Interviewer: The site on UPF0102 protein MRAB57_5429, from Mycobacteriaceae, poses a mixed chemical problem: a helix, a strand and nearby loops expose greasy side chains among charged ones, and a binder has to accommodate both. Ours is a nanobody of 124 residues, and each chain is numbered sequentially, with no antibody numbering scheme.

The target sequence, possibly one domain of the protein: MTTLKAMSRIQLGAMGEALAADHLRAMGLRILHRNWRCRHGELDVIACDDARRTVVFVEVKTRTGDAFGGLAYAVTERKVRRLRRLAGLWLAGQDDGWAAVRLDVIGVRLAQDRVPVITHLQGIG

The starting nanobody: QVQLQESGGGLVQAGGSLRLSCAASGRTGRILAMGWFRQAPGKEREFVAAIFWYSGLSYDADSVKGRFAISRDNAKNTVYLQMNSLKPEDTAVYYCAALNTLGNIADEEDYQYWGQGTQVTVSS

Structure prediction before any mutation:
Amino acid sequence: MTTLKAMSRIQLGAMGEALAADHLRAMGLRILHRNWRCRHGELDVIACDDARRTVVFVEVKTRTGDAFGGLAYAVTERKVRRLRRLAGLWLAGQDDGWAAVRLDVIGVRLAQDRVPVITHLQGIG
Amino acid sequence: QVQLQESGGGLVQAGGSLRLSCAASGRTGRILAMGWFRQAPGKEREFVAAIFWYSGLSYDADSVKGRFAISRDNAKNTVYLQMNSLKPEDTAVYYCAALNTLGNIADEEDYQYWGQGTQVTVSS
């Protein structure tokens, strides 16, 4: 389904997350959780690199239209701190088996009748 | 390390239908998307359709929208191109391709693996 005009914000976000997950799997990462929520907020995608024993917390930004700014501008220091806090809360509920933690952002630009553009910023904080 | 084999091409009358298949073998676990491209005599190869392997989201070129449909069968590592309402201008060699790195699924330069192509000829 590629009819963007009728899609809600929730439906667009779900499509963007599905494409981000496709990308992460093609990179060889294993998806541990999607849309993890707690009373303090939410984490979009949690993945791991088994070979490096690294857990990766991924924020997915989905946008439509032709006026799309650089992905780096969508990541503020306040946002990174919030993601780091939520990552810590998720980790507290898990077995302690990872050697490293990484925060990433994936941008997905969707446009009517055009292929999506996926951009991936690794290690934002 | 991925091999692609197309099948299903042939001669068909205008208005008719064909279904192309592309079987992938080898190390297919890292495929992001698979696509179809075509090249008519004397023209540059052009994008036809592509599908993201895990999500199944697909995209078609404007010239075939509404007439062609791409699909996949993950269990068989195979993608299909259903071609309906065929026109003489659809005559071309159709190539299957696989993309295993981040890239533009409509840009042939971003695809790493290619089949040998299958001829589709639409007579008027």

Where do they meet?

Designer: Every structure and binding verdict here comes from computation, not from experiment. The binder's CDR1 lies against the target helix from D22 to M27. CDR2 follows that helix back to M15 and reaches the target loop at V115 and P116, while CDR3 meets target H23, V115 and I118. Each mutant carries one replacement and is compared with the reference, the best design so far.

Interviewer: What verdict would you give L99I, in the binder's CDR3?

Designer: Favourable; predicted binding goes up. Neither leucine nor isoleucine keeps steady contact with the target, so the contacts don't explain the gain. Isoleucine branches closer to the backbone and might help shape the loop, but that is a guess. L99I joins the reference.

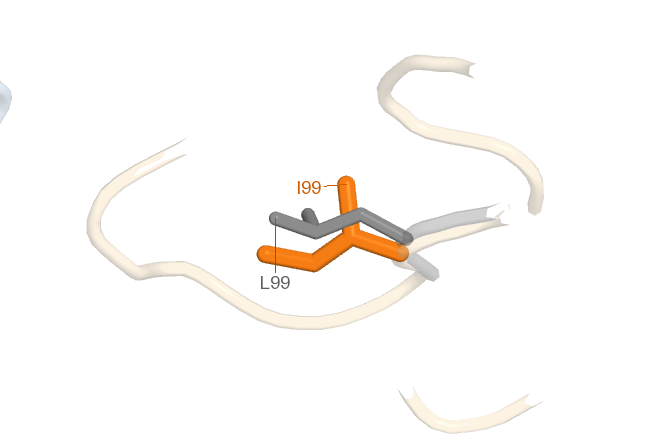
Binder replacement L99I has no target residue near enough to draw; in the close-ups, the old side chain is gray, the new one orange and the target blue. The close-ups each come from a single predicted structure, whose polar contacts are dashed; some don't hold up in repeat predictions, and the text doesn't count them.

Interviewer: Does L32F, in CDR1, represent an improvement?

Designer: No, it is a large predicted regression. L32 rests against target D22, H23 and A26 on the helix, and with phenylalanine the nanobody has no reliable placement. Both side chains are hydrophobic, so I suspect the broad, rigid ring fits this spot poorly. Leucine stays.

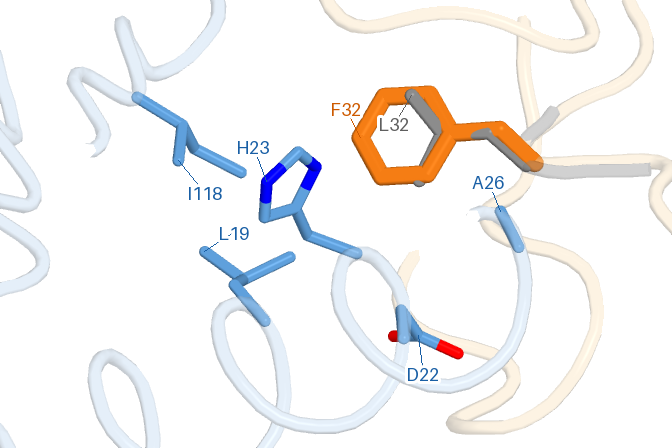
Binder replacement L32F, with target L19, D22, H23, A26 and I118.

Interviewer: Evaluate F52Y, in CDR2: better binder, worse binder, or equivalent?

Designer: A better binder, as modelled. F52 lies against target L19 and P116; tyrosine keeps both and also reaches D22. The ring still covers the nonpolar surface, and its hydroxyl plausibly suits the acidic edge, though I can't claim a hydrogen bond. The reference now carries L99I and F52Y.

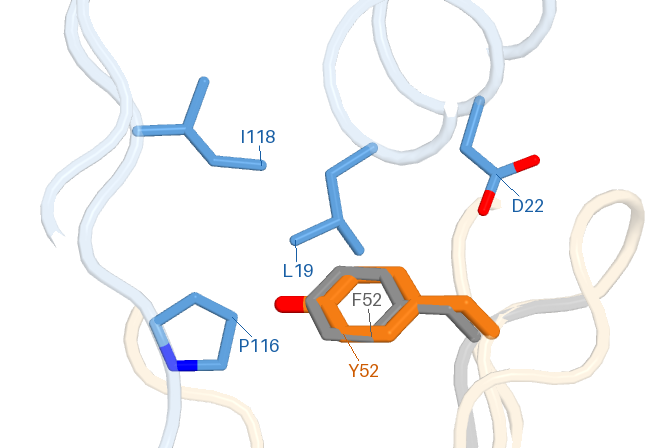
Binder replacement F52Y, with target L19, D22, P116 and I118.

Interviewer: How does L57M, also in CDR2, stack up against the reference?

Designer: Behind it in predicted binding. Leucine and methionine both touch target M15 and L19, so the contacts alone don't account for the drop. Perhaps compact, branched leucine fills the space better, or flexible methionine costs more to hold still. We keep L57.

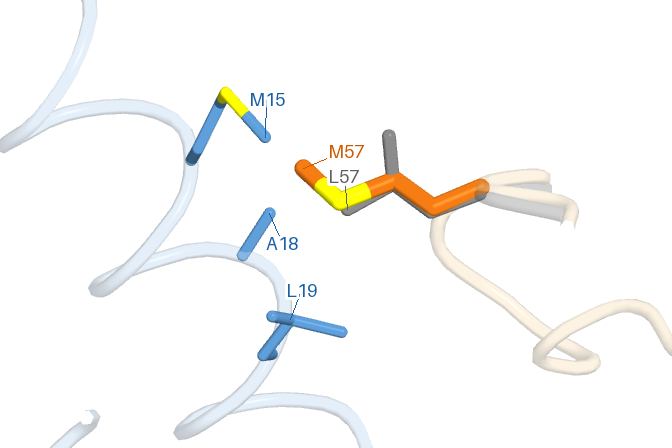
Binder replacement L57M, with target M15, A18 and L19.

Interviewer: Evaluate how Y59D, further along CDR2, affects the binder.

Designer: It is expected to underperform the reference by a wide margin. Y59 covers target V115 and P116, whereas the aspartate mutant settles into no dependable arrangement. A short, charged side chain probably leaves those nonpolar residues uncovered, and it is costly to strip of water. Y59D is dropped.

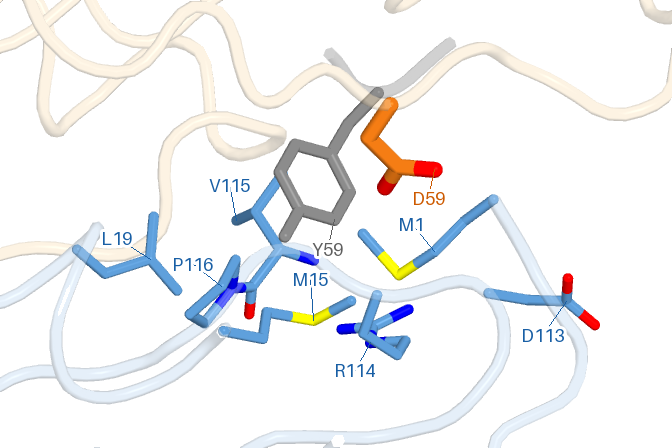
Binder replacement Y59D, with target M1, M15, L19 and D113 through P116.

Interviewer: What is your verdict on I105R, in CDR3?

Designer: Strongly unfavourable; computed binding falls a long way. I105 makes a hydrophobic contact with target V115, and with arginine the position of the whole binder becomes uncertain. Valine offers nothing to pair with a positive charge, which may be the trouble. Isoleucine remains.

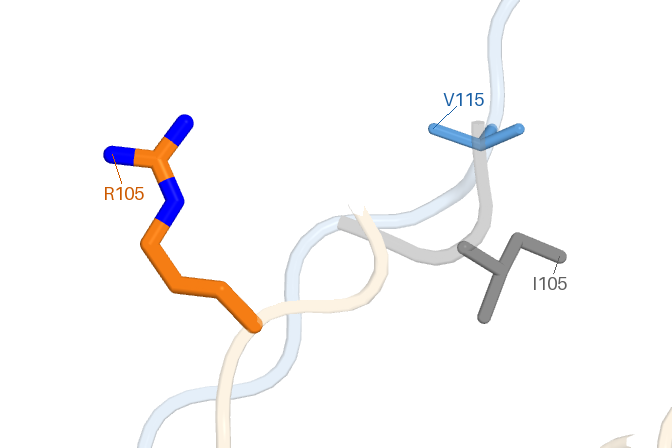
Binder replacement I105R, with the mutant laid onto the earlier design's pose beside target V115.

Interviewer: Back in CDR1, is L32N an improvement?

Designer: No, the prediction is a severe regression. Leucine's contacts with target D22, H23 and A26 give way to a complex too uncertain to interpret. Asparagine is close to leucine in size but polar. Taken with phenylalanine, that suggests the position needs both nonpolar character and the right shape, so L32 stays.

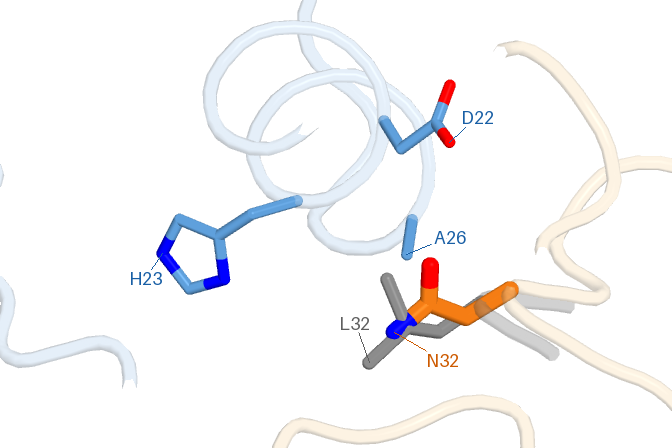
Binder replacement L32N, with target D22, H23 and A26.

Interviewer: Is Y59Q better, worse, or equivalent?

Designer: A much worse binder, by prediction. As with aspartate, no credible binding geometry emerges to replace tyrosine's hold on target V115 and P116. Glutamine is neutral, so negative charge can't be the whole story here. The likelier common cause is losing the broad aromatic surface. The reference is unchanged.

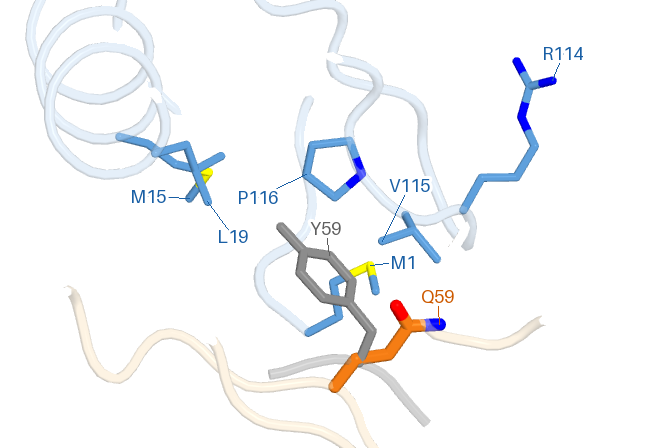
Binder replacement Y59Q, with target M1, M15, L19, R114, V115 and P116.

Interviewer: How does R30Y, in CDR1, compare with the reference?

Designer: Roughly level in modelled binding. Arginine lies against target M27 and G28, where the helix ends, and tyrosine touches the same pair. That suggests the positive charge is dispensable if another large side chain covers the same surface. With no clear gain, R30 is retained.

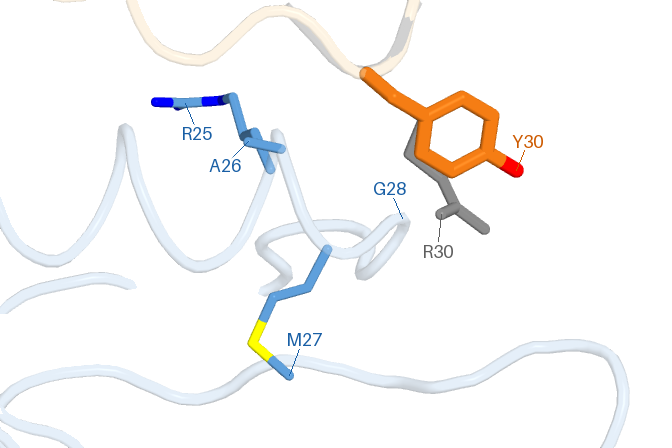
Binder replacement R30Y, with target R25, A26, M27 and G28.

Interviewer: Evaluate the effect of L102Y, in CDR3.

Designer: It probably falls far short of the reference. L102 touches target H23 on the helix and I118 on the strand, bridging the two, while the tyrosine mutant has no well-defined docked position. I infer that a longer, rigid ring with a polar tip is hard to fit there. Leucine is kept.

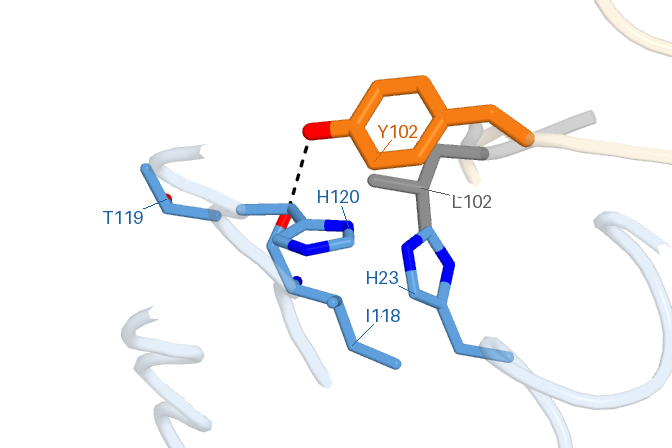
Binder replacement L102Y, with target H23, I118, T119 and H120.

Interviewer: What verdict does R30Q get?

Designer: Unfavourable; expected binding goes down. Glutamine touches target A26 but loses arginine's contacts with M27 and G28. Since neutral tyrosine holds level, the shorter reach is a better explanation than the missing charge. R30 stays.

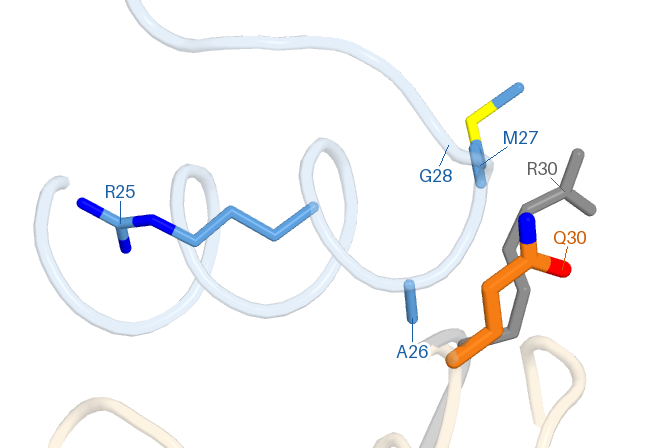
Binder replacement R30Q, with target R25, A26, M27 and G28.

Interviewer: Does R30L improve on the reference?

Designer: No, it is a major regression in predicted binding. Leucine only grazes target R25, A26 and G28, and the M27 contact is gone. Being hydrophobic seems insufficient here: arginine and tyrosine, both long with flat ends, reach M27, while glutamine and leucine don't. We stay with arginine.

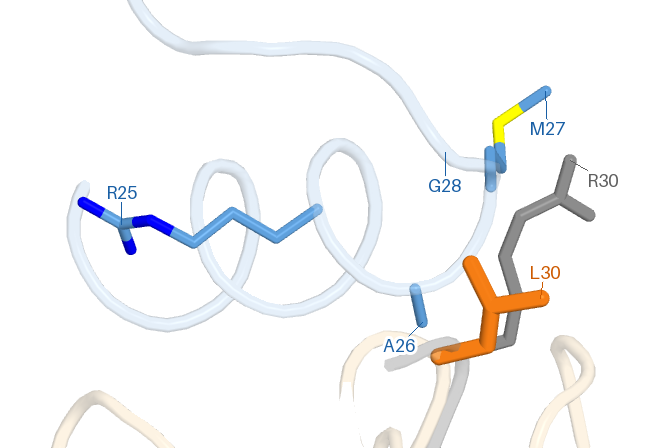
Binder replacement R30L, with target R25, A26, M27 and G28.

Interviewer: Evaluate Y52V, in CDR2: better, worse, or equivalent?

Designer: A far worse binder, as computed. Tyrosine spans target L19, D22 and P116, and the valine mutant cannot be placed with any certainty. Valine is presumably too short to connect the helix with the loop, which both phenylalanine and tyrosine manage. Y52 remains.

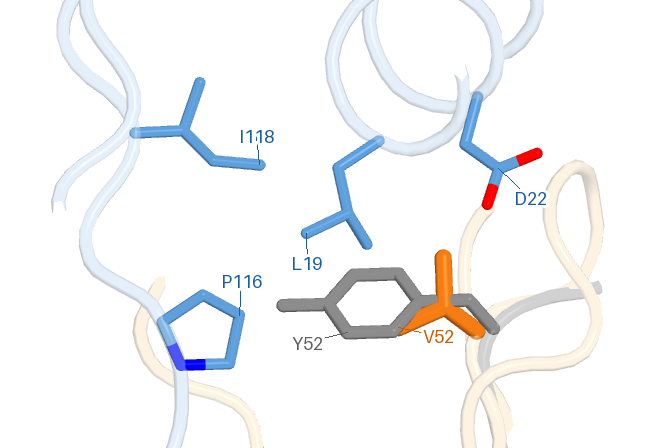
Binder replacement Y52V, with the mutant laid onto the earlier design's pose beside target L19, D22, P116 and I118.

Interviewer: How does Y54R, nearby in CDR2, stack up?

Designer: Far behind the reference in the prediction. Y54 lies against target R25, and arginine leaves the binding arrangement unresolved. An aromatic face is generally a good partner for an arginine side chain. This replacement removes that face and could also bring two positive charges together; I can't separate those effects from this mutant. It is discarded.

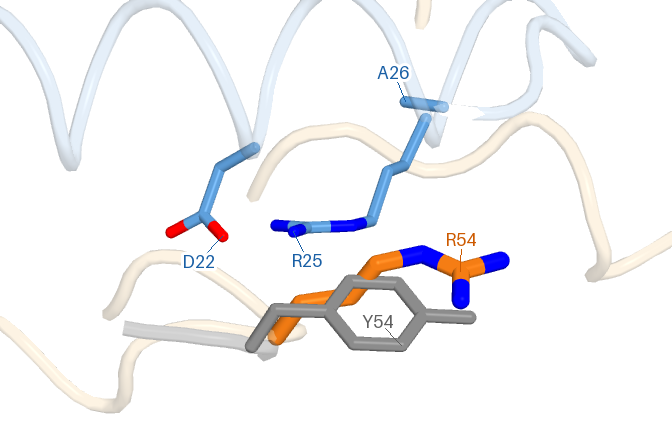
Binder replacement Y54R, with target D22, R25 and A26.

Interviewer: Evaluate how L102S affects the binder.

Designer: It is predicted to underperform the reference badly. Serine just brushes target H23 and loses leucine's contact with I118. The loss spreads to CDR1, where binder R30 lets go of target M27 and binder L32 of target H23. With both a small polar residue and a large ring faring poorly, L102 looks like a fitted hydrophobic support for the surrounding interface. It stays.

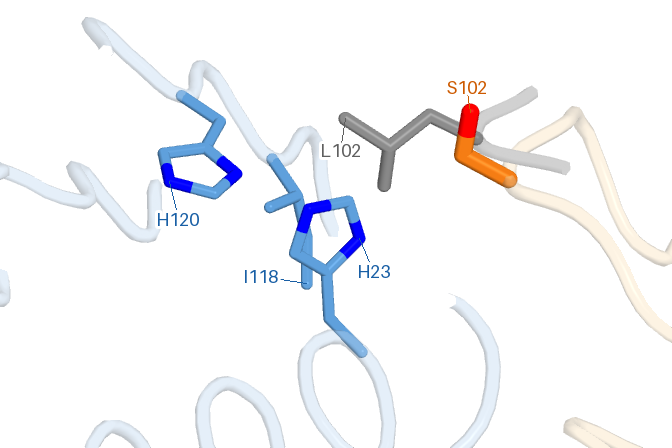
Binder replacement L102S, with target H23, I118 and H120.

Interviewer: What verdict would you give Y59W?

Designer: Favourable; modelled binding goes up. Tryptophan keeps tyrosine's contacts with target V115 and P116, extends to M15 and L19, and forms a hydrogen bond to the backbone of R114. Its larger ring system seems to tie the loop and helix surfaces together, with the ring NH available as a donor. Binder framework residue D62 also ends up near target D113, a pairing of like charges, but the net prediction is still a gain. Y59W joins L99I and F52Y in the reference.

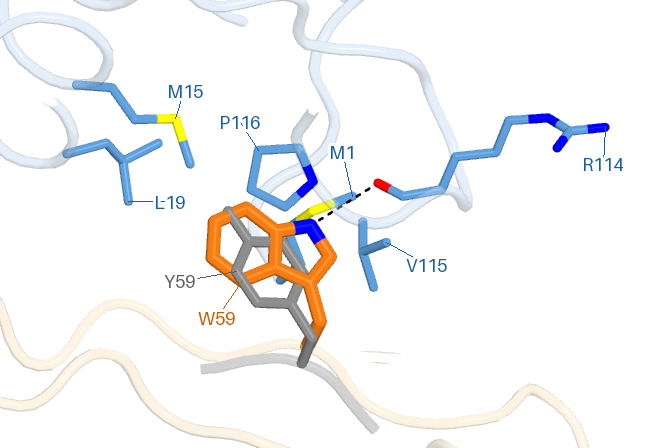
Binder replacement Y59W, with target M1, M15, L19, R114, V115 and P116.

Interviewer: Does Y54E represent an improvement?

Designer: No, a large regression in computed binding. Glutamate keeps both the backbone hydrogen bond to target D22 and the contact with R25, so the contacts don't explain the loss. One might expect an acid to suit R25, but no salt bridge appears, and acidic D22 is close. Since either charge fares badly here, the ring itself is probably what matters. Y54 stays.

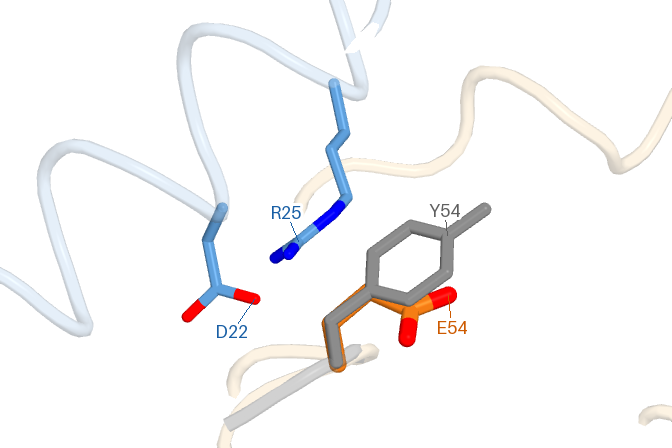
Binder replacement Y54E, with target D22 and R25.

Interviewer: Which design comes out best overall?

Designer: The one combining L99I, F52Y and Y59W. It is predicted to bind far better than the start, and its interface is modelled with confidence.

Its sequence is: QVQLQESGGGLVQAGGSLRLSCAASGRTGRILAMGWFRQAPGKEREFVAAIYWYSGLSWDADSVKGRFAISRDNAKNTVYLQMNSLKPEDTAVYYCAAINTLGNIADEEDYQYWGQGTQVTVSS

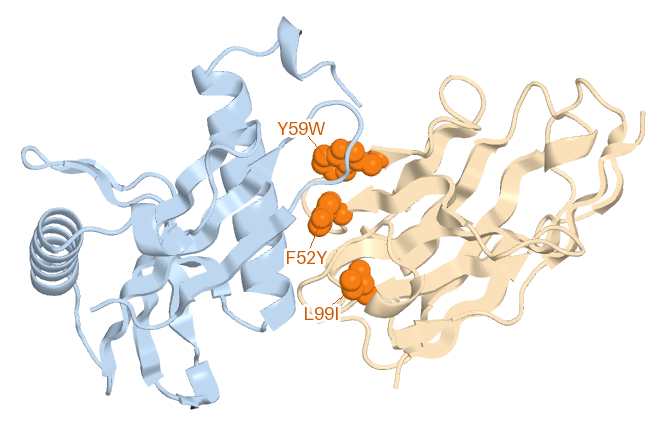
The whole final complex, with the target pale blue, the binder pale orange and the side chains that differ from the start as orange spheres.

Interviewer: So what does this target want from a binder?

Designer: The predictions favour aromatic rings at three positions in the binder's CDR2: tyrosine at 52 across target L19, D22, P116 and I118; tryptophan at 59 across M15, L19, V115 and P116, bonded to the R114 backbone; and tyrosine at 54 against R25. Binder S55 supplies hydrogen bonds to target D22, though no mutant tests it.

Around those rings they favour branched aliphatic side chains: binder L32 against the helix, L57 on target M15 and L19, L102 between H23 and I118, and I105 on V115. Binder position 30 appears to need the reach of arginine or tyrosine to cover target M27 and G28, and isoleucine is preferred at 99 for reasons the contacts don't reveal.

They argue against rings or small polar residues at binder 32 and 102, methionine at 57, shorter side chains at 30, arginine at 105, and giving up the ring at 52, 54 or 59, even for a charge that looks complementary.